A binder for this site on the RAMA domain-containing protein from Sphingomonadales must cover a chemically mixed surface. Its strands carry aliphatic and aromatic side chains among basic ones, and the adjoining loops and helix add further positive charge and exposed backbone. The problem is to bury the nonpolar groups without stranding their polar neighbours.

The target sequence is: MQIDIDFEVFKELTARREHEAHTYNDVLRELLGMDSSIDRLEGIGREDGLVSGGRKSFVLRDGELPDGTKLRAIYKGTGYRATIQDGRWVDSEGREHRSPSAAASAISHTNVNGLRFWHAKRPNDHDFTRLDILLARRP

The starting design, an 88-residue helical minibinder, is: SDAIEAFIEYLEDQADNLMDFVMEENGSENVVEEAEKLIKEFLENFAEEFAEEKGIKISEEELEENFDYILRRVKKKFEELLKRREAS

In silico complex, binder last:
């Protein structure tokens, strides 16, 4: 069965994919509140070594941010927070953003480089680090 | 230098708000230490913002050279503000 979607919808679905094995169907099921990702992890031959129960990462062009990553920024004397919740960038008002730059522009009302605007602390990090630096430190 | 003093004043003008931000996340314990940590974390961001607003650029080398001085001055401001809040 096939459905037609426009380019803006396709682009948004693509931005929500954490990696190539995270299919468009997985993204759609998550958006619709269908709990297929747990079943899919368990159904991929349990001896494959995948860790079930993990929540999704927020995927960027330059890397990814794990579930539970905390984000913060200071802009013109005011502090702002966000978190990664099951693959979604959620700001302190509960709004979701598709990229760090979109989240930053929602605050500044200008085009800004979100990778320089936001600092992040992943669950296992000790300190916050500016996103561009954090993502450059890939293993 | 005059640029560093202007930058310190820029940071000091934000000190109350930065303390509020820290207290929202950490409560009232170790506020000065956590606020100082915030200055260290965002120092380059503050310098970029300062340059855009005031037209005065401070290089990374200049920030590094004056790092301890900037932190000492701003830490003193945090301590002053905390005392005022506790006296209220």
């Amino acid at each position: 069965m096939q459905i037609d979607i426009d380019f803006e919808v396709f682009k948004e679905l693509t931005a929500r994919r954490e990696h190539e094995a995270h299919t468009y169907n997985d993204v759609l099921r998550e958006l619709l509140g269908m709990d297929s990702s747990i079943d899919r992890l368990e159904g991929i031959g349990r001896e494959d070594g995948l860790v079930s129960g993990g929540r999704k990462s927020f995927v960027l062009r330059d890397g990814e941010l794990p579930d539970g990553t905390k984000l913060r920024a200071i802009y013109k004397g005011t502090g702002y927070r966000a978190t990664i919740q099951d693959g979604r960038w959620v700001d302190s008002e509960g709004r979701e953003h598709r990229s760090p730059s979109a989240a930053a522009s929602a605050i500044s009302h200008t085009n800004v480089n979100g990778l320089r605007f936001w600092h992040a602390k992943r669950p296992n990090d000790h300190d916050f680090t500016r996103l561009d630096i954090l993502l450059a430190r890939r293993p | 230098s005059d640029a560093i003093e202007a930058f310190i004043e820029y940071l000091e003008d934000q000190a109350d708000n930065l303390m509020d931000f820290v207290m929202e996340e950490n409560g009232s314990e170790n506020v000065v230490e956590e606020a100082e940590k915030l200055i260290k974390e965002f120092l380059e961001n503050f310098a970029e913002e300062f340059a855009e607003e005031k037209g005065i650029k401070i290089s990374e080398e200049e920030l590094e050279e004056n790092f301890d001085y900037i932190l000492r001055r701003v830490k003193k401001k945090f301590e002053e503000l905390l005392k005022r809040r506790e006296a209220s």

Its first two helices meet the target. Binder residues Leu18, Phe21, Leu38, Phe42 and Phe46 gather around target Ile74, while glutamates reach the target's Arg72, Arg81, Arg116 and Arg130. All structures here are computed, and the effects on binding are predictions from scoring those modelled interfaces, not measurements. Each candidate is compared with the parent sequence, the best design up to that point.

Mutating leucine 18 to isoleucine, in helix 1, is predicted to weaken binding. Leu18 rests against target Ile74, whereas isoleucine finds no steady contact, and binder Leu38 also leaves target Arg72. The two isomers are similarly hydrophobic, so the cause is probably shape: branching nearer the backbone may hold the side chain away from its partner.

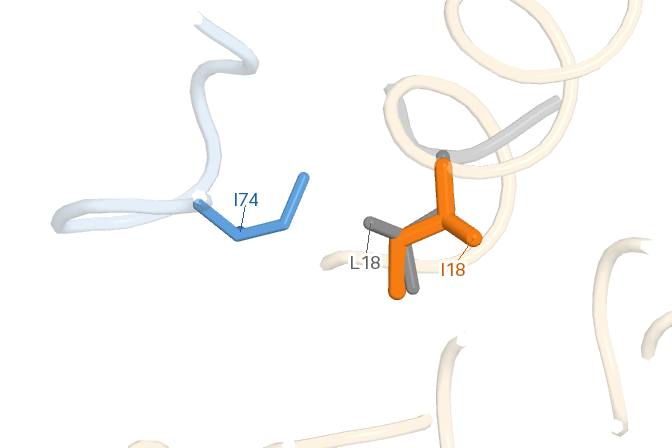
Leucine 18 to isoleucine beside target Ile74, with the old side chain gray, the new one orange and target residues blue. Each close-up shows one of several predicted models, with close polar atoms joined by dashes; the text counts only contacts that most of the models share.

With phenylalanine 42 to tyrosine, in helix 2, the modelled interaction gets much weaker. Phe42 lies against the target's Arg72, Ala73, Ile74 and His119. Tyrosine still packs with the latter three and hydrogen-bonds to the backbone of Arg72 and Ala73, but binder Asn45 loses its bond to target His119. Accommodating the hydroxyl may cost more than its new bonds repay.

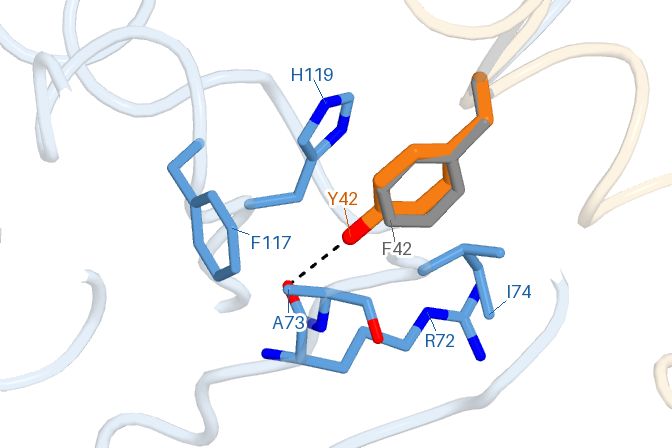
Phenylalanine 42 to tyrosine, with the old binder overlaid on the new pose, near target Arg72, Ala73, Ile74, Phe117 and His119.

Changing glutamate 41 to arginine, also in helix 2, is predicted to be severely damaging. Glu41 forms a salt bridge with target Arg72, hydrogen-bonds to His119 and lies against His119 and Phe128. Arginine exchanges all this for a pairing with target Asp127, and contacts made by binder Asn17 and Leu38 lapse. A positive charge is probably ill suited to the neighbourhood of target Arg72.

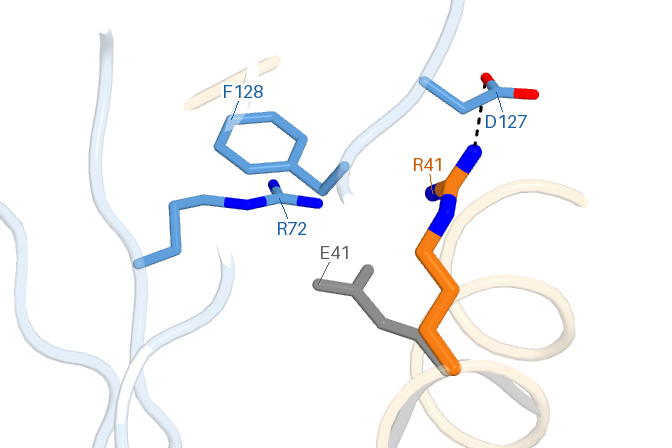
Glutamate 41 to arginine, with the old binder overlaid on the new pose, near target Arg72, Asp127 and Phe128.

The candidate carrying phenylalanine 46 to leucine, in helix 2, is superior by the score and becomes the parent sequence. Phe46 packs against target Ile74, which leucine only grazes. Binder Phe21 also loses contact with Ile74, and binder Gln14 loses its hydrogen bond to the backbone of target Gly77. These losses do not explain the gain, although a smaller side chain might let the helices settle more comfortably.

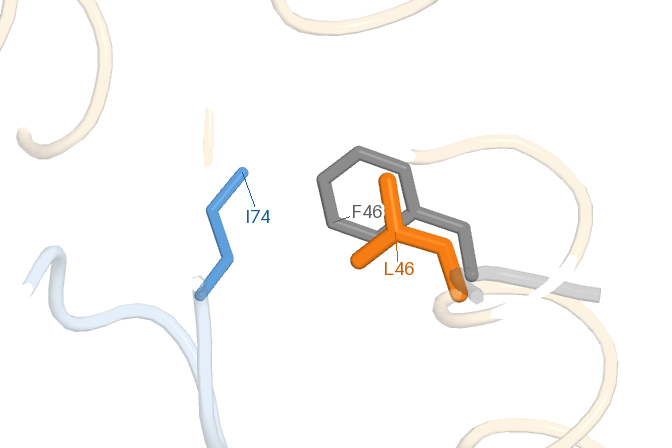
Phenylalanine 46 to leucine beside target Ile74.

On this new background, glutamate 41 to histidine is predicted to bind more weakly. Histidine hydrogen-bonds to the target's Arg72 and Asp127, but gives up the salt bridge and the contacts with His119 and Phe128. Together with the arginine result, this suggests that the position needs negative charge as well as hydrogen bonding.

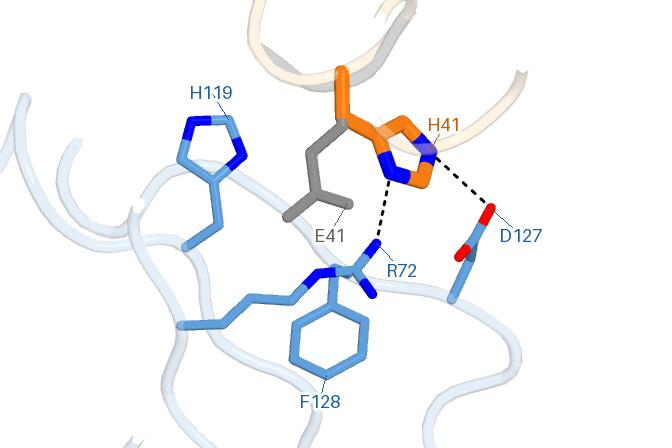
Glutamate 41 to histidine among target Arg72, His119, Asp127 and Phe128.

Mutating glutamate 48 to threonine, further along helix 2, gives a candidate inferior by the score. The short, neutral side chain cannot reproduce the salt bridge to target Arg116 and makes no lasting contact. Hydrogen bonds from binder Glu41 and Asn45 to target His119, and from binder Asn17 to target Gly77, also disappear, so the bridge may help position the wider interface.

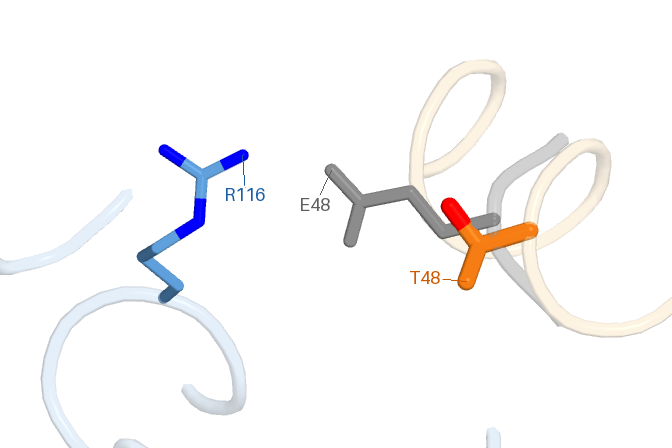
Glutamate 48 to threonine near target Arg116.

Leucine 18 to isoleucine, now in the presence of Leu46, again weakens the modelled interaction. Isoleucine only brushes target Ile74, and binder Asn45 loses its bond to target His119. Binder Gln14 regains its bond to target Gly77 and binder Glu49 meets target Tyr75, but these gains evidently do not compensate.

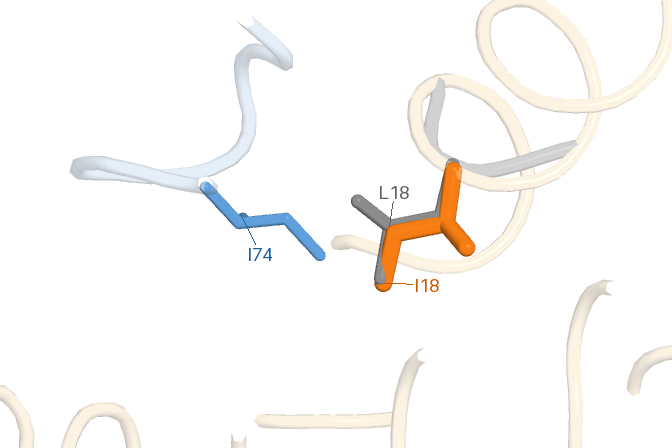
Leucine 18 to isoleucine, with the old binder overlaid on the new pose, beside target Ile74.

In helix 1, glutamate 25 to tyrosine is predicted to be damaging. Glu25 pairs with the target's Arg72 and Arg81, whereas the ring lies against Arg81 and Phe128. Although binder Gln14 recovers its bond to target Gly77, aromatic packing appears a poor substitute for charge compensation between two arginines.

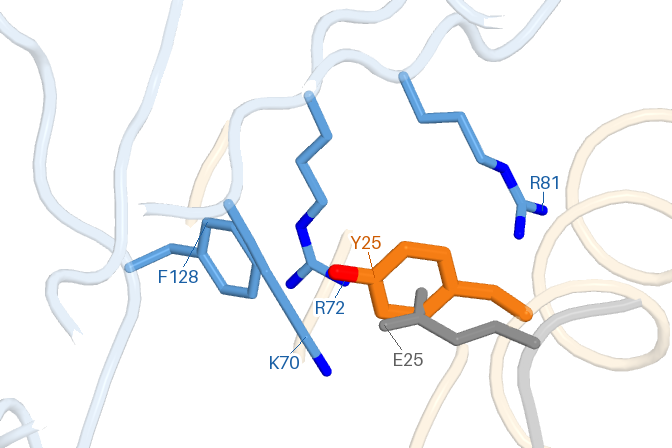
Glutamate 25 to tyrosine, with the old binder overlaid on the new pose, near target Lys70, Arg72, Arg81 and Phe128.

Shortening glutamate 53 to aspartate, in helix 2, leaves the score essentially unchanged, and the parent sequence stands. Glu53 touches target Lys76, while aspartate keeps the charge but has no persistent partner. That contact seems to contribute little.

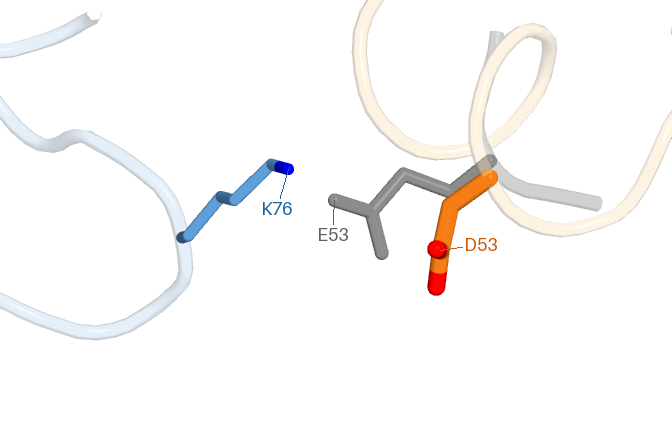
Glutamate 53 to aspartate near target Lys76.

The mutation of phenylalanine 42 to threonine is predicted to be tolerated, though it is not adopted. Threonine keeps only faint contact with the target's Ile74 and His119, and binder Glu41 and Asn45 lose their hydrogen bonds to His119. In exchange, Glu41 makes a backbone hydrogen bond with that histidine, binder Phe21 returns to Ile74 and binder Glu25 pairs with target Lys70. The interface may adjust to a smaller residue here more readily than to tyrosine, although the two were tested in different parents.

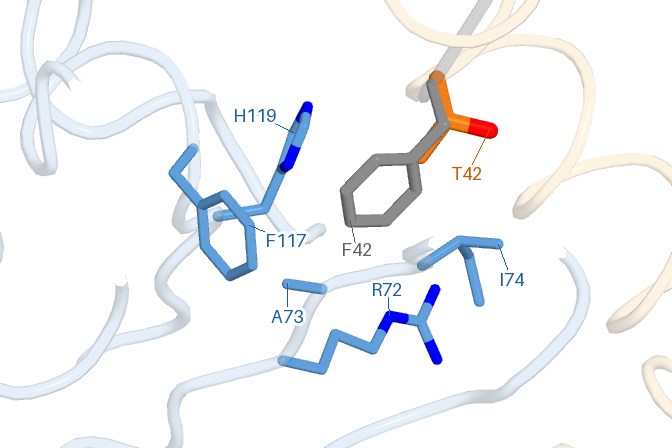
Phenylalanine 42 to threonine among target Arg72, Ala73, Ile74, Phe117 and His119.

For glutamate 24 to glutamine, in helix 1, predicted binding is about the same, and glutamate stays. The salt bridge with target Arg81 becomes a hydrogen bond. A neutral partner may suffice because binder Glu25 still offers that arginine a negative charge.

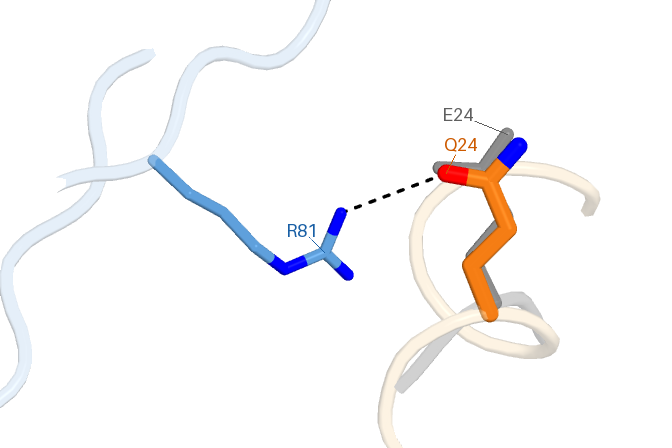
Glutamate 24 to glutamine beside target Arg81.

Changing glutamate 49 to isoleucine, in helix 2, produces a candidate far inferior by the score. Glu49 lies against target Lys76 and hydrogen-bonds to its backbone. Isoleucine packs against the target's Tyr75 and Lys76, but its side chain cannot accept a hydrogen bond. It probably covers a polar loop while leaving the backbone unsatisfied.

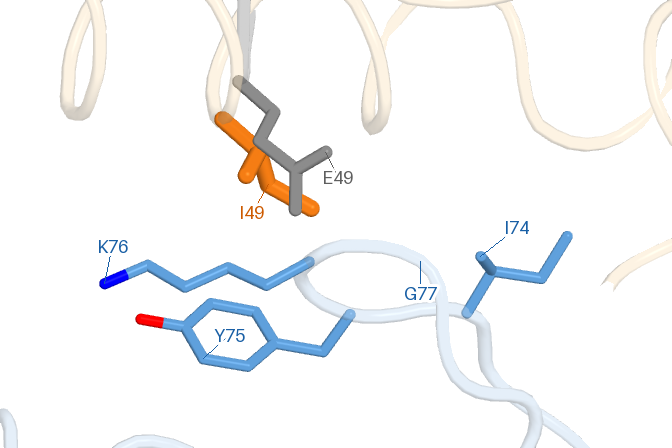
Glutamate 49 to isoleucine near target Ile74, Tyr75, Lys76 and Gly77.

With asparagine 17 to glycine, in helix 1, the candidate is predicted to bind more tightly and becomes the parent sequence. Asn17 hydrogen-bonds to the backbone of target Gly77, which glycine scarcely contacts. Binder Gln14, one turn away, regains its own bond to that backbone, while binder Leu38 leaves target Arg72. Removing the side chain may ease crowding against the loop. The Gln14 bond is unlikely to be the whole explanation, since it also returns in inferior candidates.

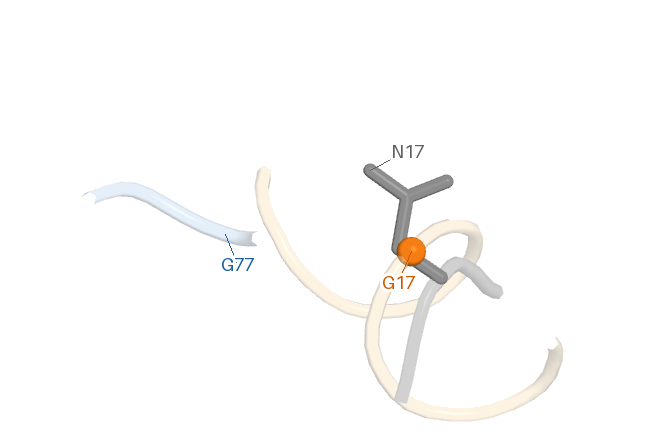
Asparagine 17 to glycine beside target Gly77.

In the binder's helix 3, lysine 76 to arginine is neutral by the score and is not retained. Neither side chain engages the target steadily, and the positive charge is conserved.

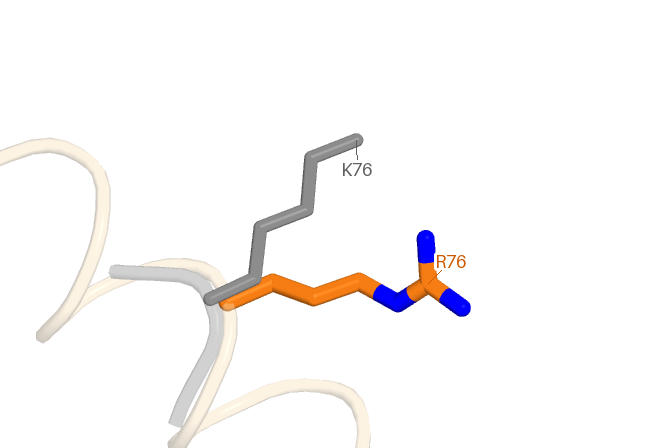
Binder lysine 76 to arginine, with no target residue close enough to be drawn.

When the mutation is glutamate 44 to tryptophan, in helix 2, the modelled interaction gets weaker. In the parent sequence, Glu44 bridges the target's Arg116 and Arg130. The indole establishes no stable contact with the target, so two ion pairs are lost with nothing in return.

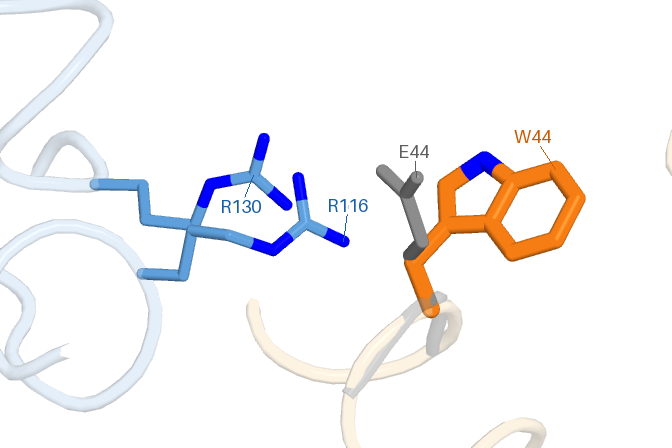
Glutamate 44 to tryptophan near target Arg116 and Arg130.

Reversing a charge in helix 3, glutamate 60 to lysine, makes no appreciable difference to predicted binding, and the parent sequence is kept. Neither residue has a steady target partner, which suggests that charge matters mainly where it meets the site directly.

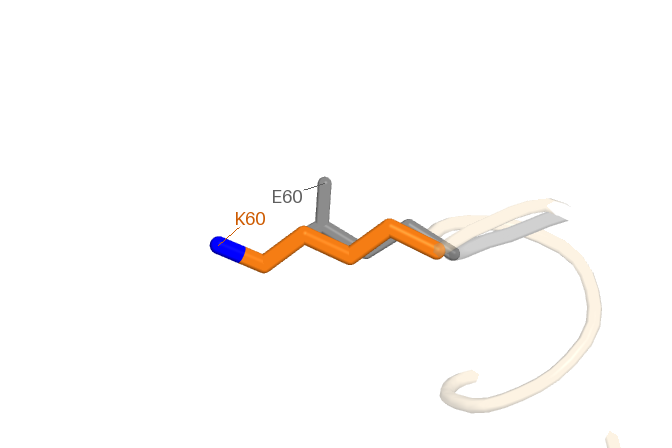
Glutamate 60 to lysine, with no target residue close enough to be drawn.

The best design overall combines phenylalanine 46 to leucine with asparagine 17 to glycine. It is far superior to the starting design by the score, and its interface is predicted with confidence.

Its sequence is: SDAIEAFIEYLEDQADGLMDFVMEENGSENVVEEAEKLIKEFLENLAEEFAEEKGIKISEEELEENFDYILRRVKKKFEELLKRREAS

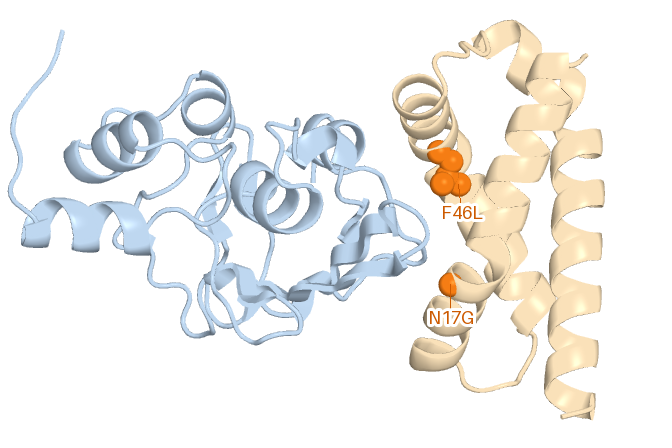
The final complex, with the target pale blue, the binder pale orange and side chains that differ from the start as orange spheres.

The predictions favor a binder that surrounds a modest hydrophobic centre with well-placed carboxylates. Glutamates at binder positions 25, 41, 44 and 48 pair with the target's Arg81, Arg72, Arg130 and Arg116, and every replacement tried at these positions is predicted to weaken binding. Binder Glu49 supplies an acceptor for the backbone of target Lys76, whereas position 24 accepts a neutral amide. At the centre, leucine is preferred to isoleucine at position 18, and phenylalanine or threonine serves at 42. Binder Phe21, Leu38 and Asn45 also contribute contacts but remain untested. Smaller residues are favored at two positions, glycine at 17 and leucine at 46. The choices to avoid are tyrosine at 42, positive charge at 41, and the exchange of these key glutamates for nonpolar or aromatic side chains, even where the model shows new packing.